# Reading the interface of a minibinder against a nucleotidyltransferase domain protein

The target is a polymerase beta nucleotidyltransferase domain-containing protein from Lentisphaerota: MCKLDELRAKREDIYRIARTHKVEKLYVFGSCARKEETPDSDVDFIAKFSRGTTLFDQAELLEQLSEFLHSKVDVVSLGALNGDTFSREVEKDMVAL

The starting design is an 86-residue minibinder: HHERHVSPEALARVARQNLADLGASDEQIDAVVEGWYRAIAAEPGATENRRFIILLEFLIPFARQKGDDAMARDLEEELREARALQ

A model of the two together, with the target as the first chain:
């Protein structure tokens, strides 16, 4: 079972954590979304945050997801995507969780 | 009250991401984050909220220097809210 399938199987728990931090929607991007991950790969999320989300909320989300998944987790805000090369590659690869 | 626990390492990772979004170089990011680590080491009894306040105090001048007034205003609002929790 690939990492993306594992994330989808844990979707309910992941969203339970994320909603306590004002996340409306999560996407997976990067190697997990492309199904090219290795055992050492990070799990990369795009998060759509509600208004009023703080840096503290972002840090707590990252730590709680990393702890729950036993993996290094990065979270990028959907609002931070700005049309540059990175943003365009992310938007091509990302899949809804 | 609800207790939330956030390690300095998690705050540092989020800070690095936000500095990168502002267009900071890796050298600038390292300098800001290392400066913050030194500041919190100087206050070993600081609460997590206090460590967060100090982080915001490092980030706001950088956002202003980069001319991102919207981010600076958002961070200043966070600082105001964090100080109210003390």
């Amino acid at each position: 079972m690939c990492k993306l399938d594992e994330l989808r199987a844990k979707r309910e728990d992941i969203y339970r954590i994320a909603r306590t931090h004002k996340v409306e929607k999560l996407y997976v991007f990067g190697s997990c979304a492309r199904k090219e991950e290795t055992p050492d790969s990070d799990v990369d999320f795009i998060a759509k945050f509600s208004r009023g989300t703080t840096l503290f909320d972002q840090a707590e989300l990252l730590e709680q997801l990393s702890e729950f998944l036993h993996s290094k987790v990065d979270v990028v805000s959907l609002g931070a995507l700005n049309g540059d090369t990175f943003s365009r590659e992310v938007e091509k690869d990302m899949v809804a969780l | 009250h609800h207790e939330r626990h956030v390690s300095p390492e998690a705050l540092a990772r989020v800070a690095r991401q936000n500095l990168a979004d502002l267009g900071a170089s890796d050298e600038q990011i390292d300098a800001v984050v290392e400066g913050w680590y030194r500041a919190i080491a100087a206050e070993p009894g600081a609460t997590e909220n206090r460590r967060f306040i100090i982080l915001l105090e490092f980030l706001i001048p950088f956002a202003r220097q980069k001319g991102d007034d919207a981010m600076a205003r958002d961070l200043e609002e966070e600082l105001r809210e964090a100080r109210a929790l003390q």

The site centers on a target helix bearing nonpolar Leu55, Phe56, Ala59 and Leu62 beside acidic Asp57, Glu60 and Glu63. A target loop (Gly52 to Thr54) and strand (Val73 to Val76) lie nearby.

All structures here are computed, and all outcomes are judged from those modelled interfaces rather than measured. Each candidate is compared with the parent sequence, the best design up to that point. Substitutions are always in the binder.

## 1. V6K

What happens when V6K puts lysine in the binder's opening loop?

The candidate is expected to be a much weaker binder. Val6 nestles against the target's Phe56, Ala59 and Glu60, whereas the lysine variant cannot be placed reliably. A long, charged side chain probably suits this partly nonpolar spot poorly, despite the nearby acid.

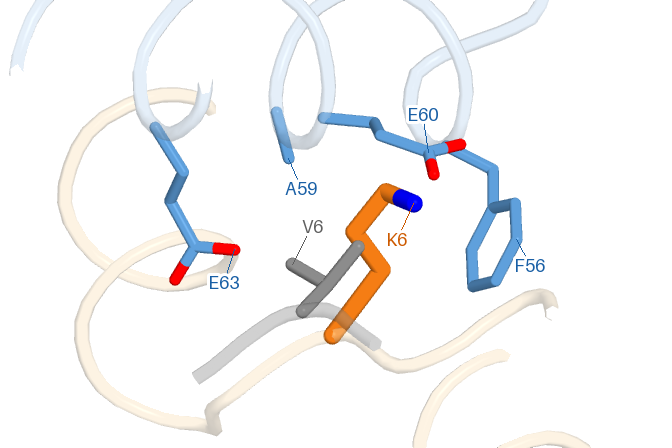
V6K, with the old side chain gray, the new one orange, and target residues Phe56, Ala59, Glu60 and Glu63 blue. Throughout, dashed lines are the polar contacts of just the one model drawn; the discussion ignores those that don't recur across predictions.

## 2. R4L + V6L + V14W

How does R4L + V6L + V14W, spanning the loop and helix 1, fare?

It is predicted to be strongly deleterious, and its binding geometry is uncertain. Leucine cannot reproduce Arg4's salt bridges to target Asp57 and Glu60, and tryptophan may crowd Val14's space against target Leu55, Gln58 and Ala59. Neither effect can be separated from that of V6L.

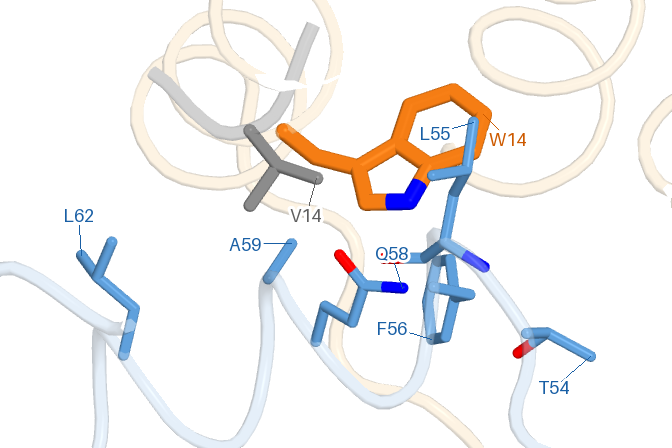
V14W laid onto the parent's pose, near target Leu55, Gln58, Ala59 and Leu62.

## 3. E78L

What follows from E78L in helix 4?

The candidate is far less likely to bind, by the model. Glu78 rests against target Thr54 and hydrogen-bonds to the backbone of target Leu55. No dependable arrangement emerges with leucine, plausibly because its side chain cannot make that bond.

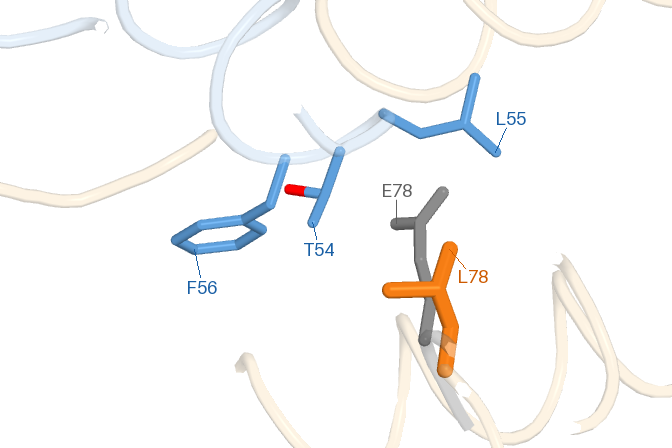
E78L beside target Thr54, Leu55 and Phe56.

## 4. S7H + R13V + E78S

What does S7H + R13V + E78S do across the loop and helices 1 and 4?

It is predicted to destabilize the complex. His7 preserves hydrogen bonding to target Glu63, and Val13 still meets target Leu62. Ser78 touches target Thr54 but loses the Leu55 backbone bond, perhaps for lack of reach. That loss may outweigh new contacts from binder Gln17 to the target's Val75 backbone and from binder Asp21 to target Ala80, though no substitution is isolated.

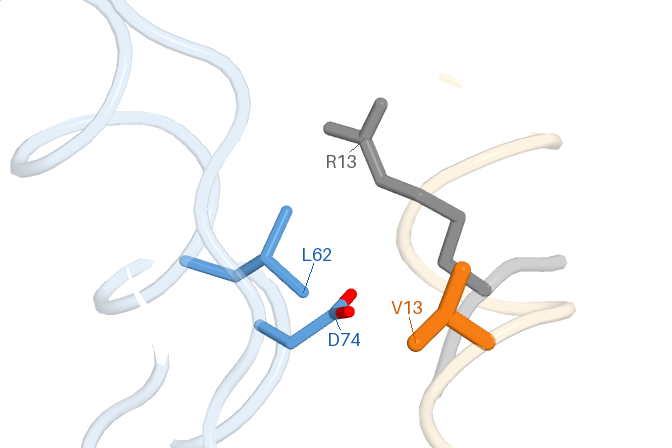
R13V with target Leu62 and Asp74.

## 5. E78Q

How does E78Q, an exchange of acid for amide, compare?

It is predicted to be beneficial and joins the parent sequence. Gln78 retains the contact with target Thr54 and the bond to the Leu55 backbone, though it no longer leans on Leu55. Elsewhere, binder Glu48 meets target Phe56, while binder Arg4 lets go of target Asp57 and Glu60. Glutamine offers glutamate's reach without its charge, which may help beside an acidic helix.

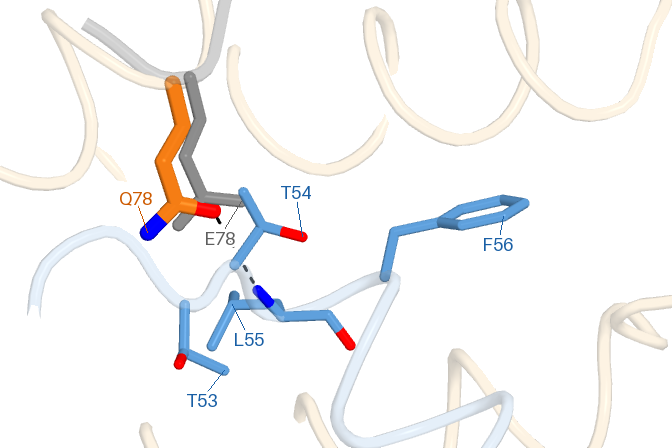
E78Q alongside target Thr53, Thr54, Leu55 and Phe56.

## 6. V6I

What difference does V6I make in the loop?

The candidate is expected to be a weaker binder. Ile6 meets target Phe56, Ala59 and Glu60 just as valine does, so the contacts do not explain the decline. The space may be too snug for an extra carbon.

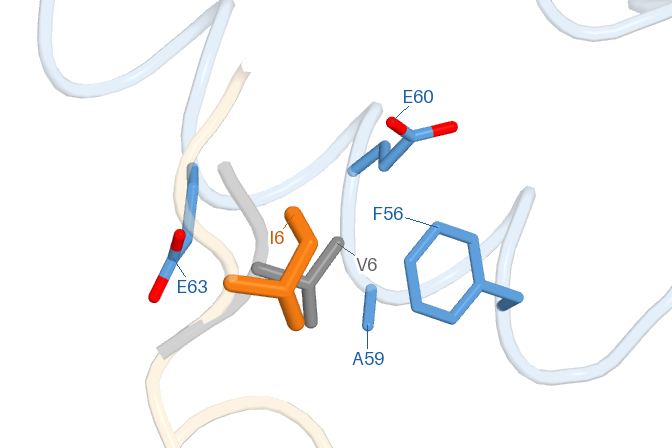
V6I among target Phe56, Ala59, Glu60 and Glu63.

## 7. V14R + Q17N + F52R

What comes of V14R + Q17N + F52R in helices 1 and 3?

The combination is predicted to destabilize the complex severely, leaving no trustworthy placement. In the parent sequence, Val14 and Phe52 together cover target Leu55, Phe56 and Ala59, while Gln17 only grazes the target. Burying arginines on that nonpolar surface is a likely cost, although the individual effects are unresolved.

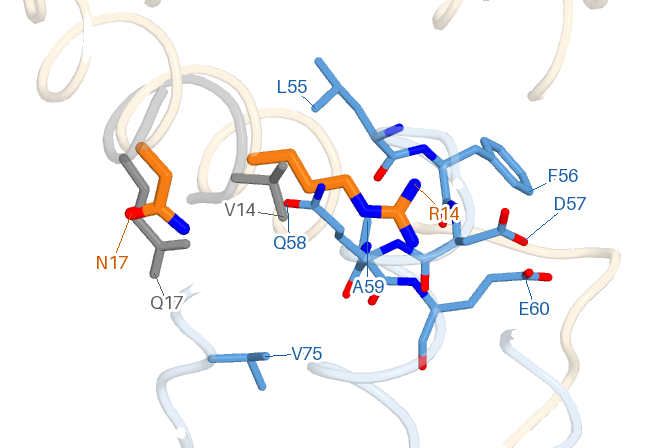
V14R + Q17N laid onto the parent's pose, near target Leu55, Gln58, Ala59 and Val75.

## 8. Q78R

How does the design respond to Q78R in helix 4?

By the model, it is much less likely to bind, and its position on the target is uncertain. Gln78 can accept a hydrogen bond from the target's Leu55 backbone. Arginine's side chain is a donor and is longer, so it probably fits poorly beside target Thr54.

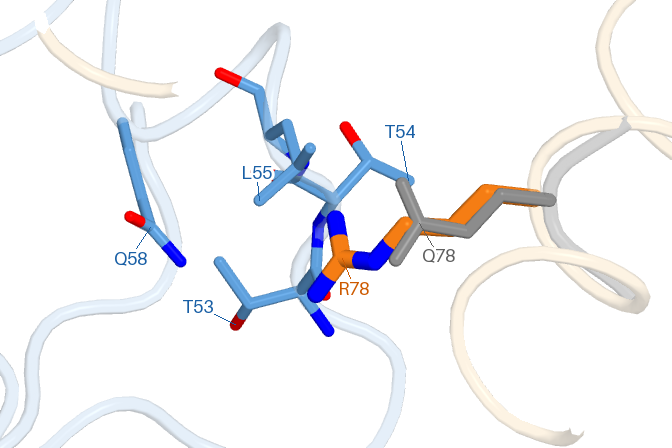
Q78R laid onto the parent's pose, with target Thr53, Thr54, Leu55 and Gln58.

## 9. F52H

What happens when F52H swaps one ring for another in helix 3?

The substitution is predicted to be highly deleterious. Phe52 lies against target Leu55 and Phe56, but His52 keeps only Phe56. The smaller, more polar ring seems to cover this patch inadequately, and a restored salt bridge from binder Arg4 to target Glu60 does not compensate.

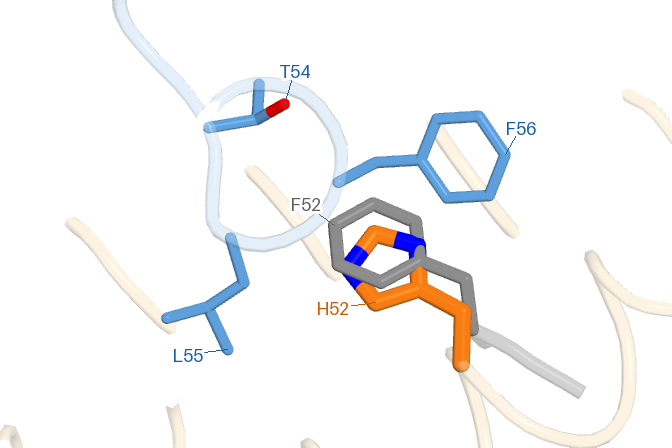
F52H next to target Thr54, Leu55 and Phe56.

## 10. R4Y + V14L + Q17W

Where does R4Y + V14L + Q17W, in the loop and helix 1, leave the design?

It is expected to be a far weaker binder. Tyr4 adds target Glu60 to the Gln64 contact that Arg4 makes, and Trp17 reaches target Val76 and Phe86. Leu14 keeps target Gln58 and Ala59 but loses Leu55. Gains at the edge may not repay a loss at the center, though any of these substitutions could contribute.

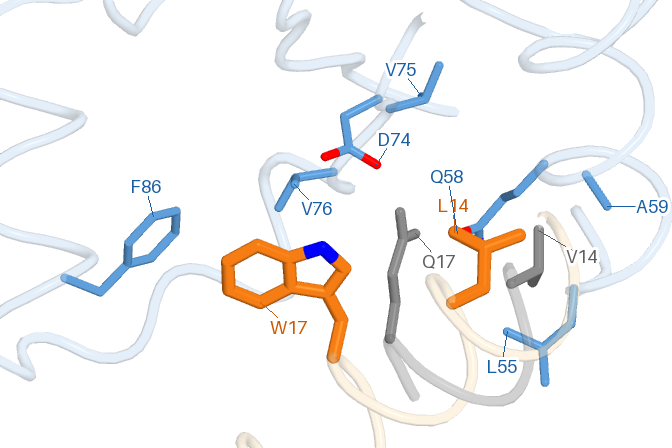
V14L + Q17W with target Leu55, Gln58, Ala59, Val76 and Phe86.

## 11. V14H

What does V14H do on its own in helix 1?

It is predicted to destabilize the complex greatly. Val14 fits against target Leu55, Gln58 and Ala59, but the histidine variant finds no convincing binding mode. Together with the tryptophan, arginine and leucine candidates, this suggests a preference for a compact nonpolar side chain.

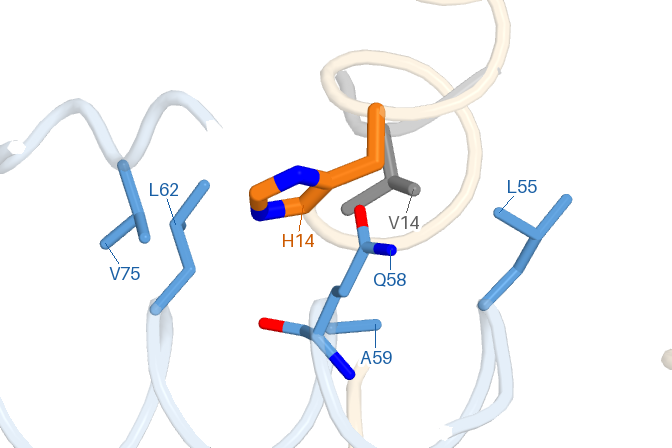
V14H laid onto the parent's pose, among target Leu55, Gln58, Ala59 and Leu62.

## 12. R4K

How does R4K in the loop affect the design?

It is predicted to be neutral and is not kept. Arg4 rests on target Gln64 in the parent sequence, while Lys4 just brushes target Glu60. The positive charge remains, and the Gln64 contact apparently counts for little.

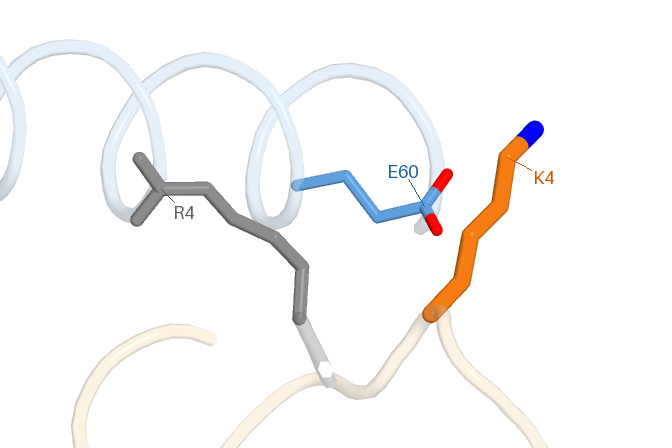
R4K near target Glu60, with the parent laid onto the new pose.

## 13. H5Y

What is the effect of H5Y, one position along the loop?

The candidate is about as likely to bind, by the model, and the parent sequence stands. Either ring only skims target Glu63, which may explain the tolerance. Binder Arg4 gains a salt bridge to target Glu60, while the backbone of binder Ser7 loses its bond to target Glu63.

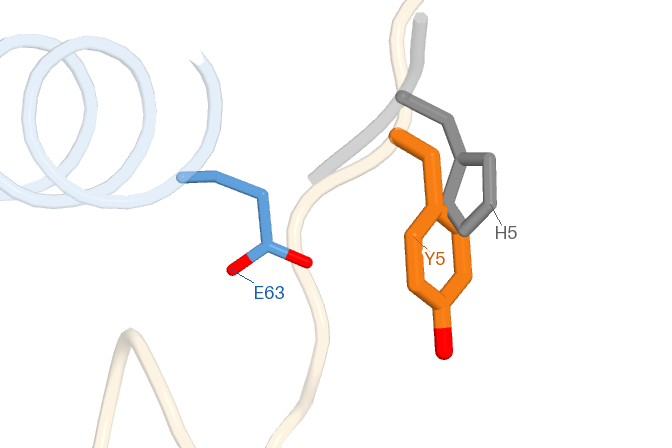
H5Y beside target Glu63.

## 14. E48S

What results from E48S in helix 3?

The candidate is expected to be a much stronger binder and becomes the parent sequence. Ser48 touches target Phe56 as glutamate does, but binder Arg4 now lies against target Phe56 and Glu60 and forms a salt bridge with Asp57. Removing a negative charge may ease repulsion from the acidic helix and let the arginine settle.

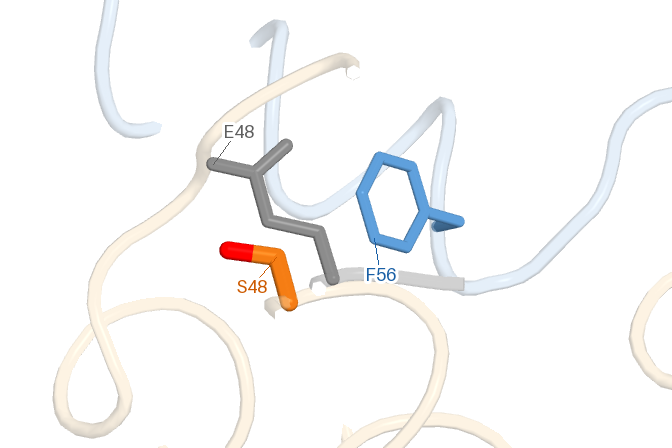
E48S next to target Phe56.

## 15. D21Q + A72V + E77R

How does D21Q + A72V + E77R, in helices 1 and 4, compare?

It is predicted to stabilize the complex, and all three substitutions are carried forward. Gln21 sits against target Ala80, which Asp21 scarcely reaches. Unlike Glu77, Arg77 engages the target, hydrogen-bonding to the backbone at Gly52 and Thr53. Binder position 72 has no persistent target contact in either form.

Binder Gln17 also gains a bond to target Gln58, while binder Leu75 leaves target Leu55. Arginine is well suited to backbone carbonyls, but the credit belongs to the combination.

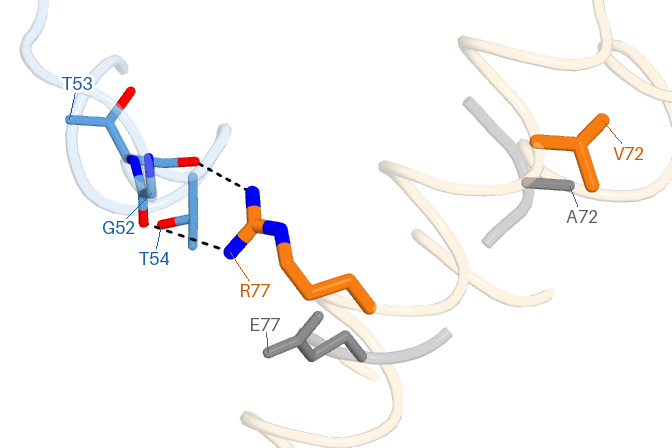
E77R + A72V with target Gly52, Thr53 and Thr54.

## 16. F52V + R77L + Q78N

What follows from F52V + R77L + Q78N in helices 3 and 4?

The set is predicted to be strongly deleterious. Val52 keeps target Phe56 but loses Leu55, and Leu77 gives up the bonds to the target loop. Asn78 preserves glutamine's contacts. Binder Gln17 loses its bonds to target Gln58 and Val75, and binder Asn18 leaves target Leu55 as binder Leu56 moves in. These losses probably act together, and the backbone bond from position 78 is not enough to offset them.

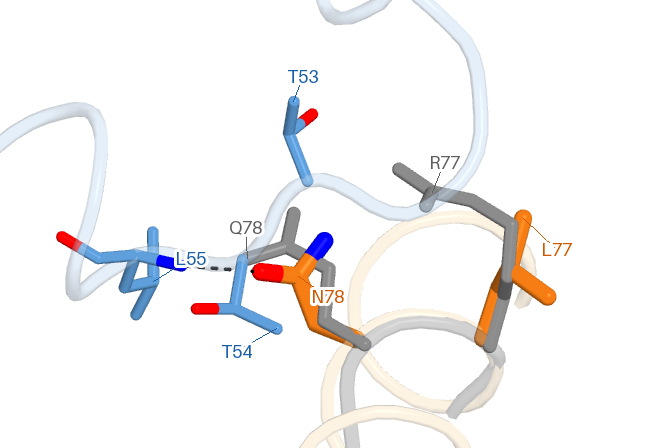
Q78N + R77L near target Thr53, Thr54 and Leu55, with the parent laid onto the new pose.

## 17. N18V

What does N18V change in helix 1?

It is predicted to be neutral, so the parent sequence keeps asparagine. Both side chains lie against target Leu55, suggesting that this position tolerates polar or nonpolar groups of similar size.

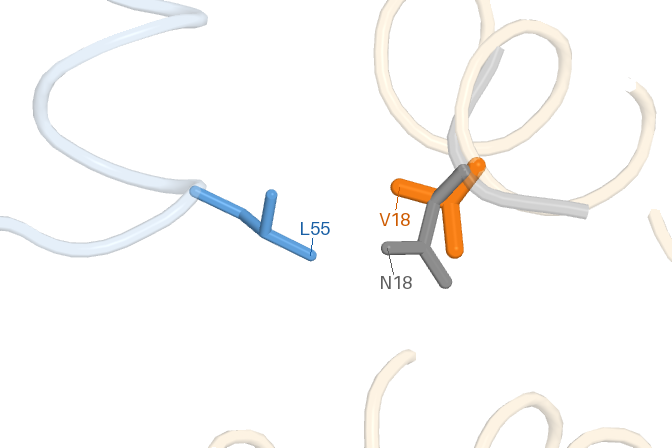
N18V beside target Leu55.

## The resulting design and the target's preferences

The best design overall carries D21Q + E48S + A72V + E77R + E78Q. Its interface is modelled with confidence, and it is expected to be a much stronger binder than the start.

Its sequence is: HHERHVSPEALARVARQNLAQLGASDEQIDAVVEGWYRAIAAEPGATSNRRFIILLEFLIPFARQKGDDAMVRDLERQLREARALQ

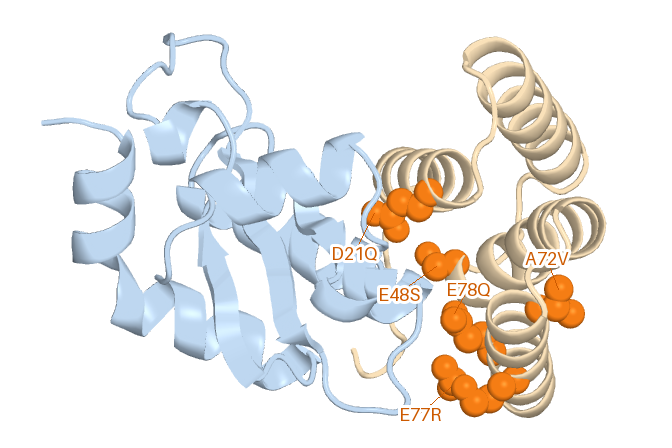
The whole final complex, with the target pale blue, the binder pale orange, and side chains that differ from the start as orange spheres.

The predictions favor closely fitted nonpolar cover over target Leu55, Phe56 and Ala59, supplied by valines at binder positions 6 and 14 and phenylalanine at 52. At binder position 78 they favor glutamine, an uncharged hydrogen-bond partner for the target's Leu55 backbone. At binder position 48 they prefer small, neutral serine to glutamate.

Around this core, the favored design pairs Arg4 and Ser7 with the target's acids, Arg13 and Gln17 with its strand backbone, Arg77 with its loop backbone, and Gln21 with its Ala80. Support for Arg77 and Gln21 comes only from combined substitutions, and binder positions 5 and 18 appear tolerant.

The predictions argue against added bulk or charge at binder positions 6 and 14, smaller or polar groups at 52, acids at 48 and 78, and any side chain at 78 that cannot accept the backbone hydrogen bond.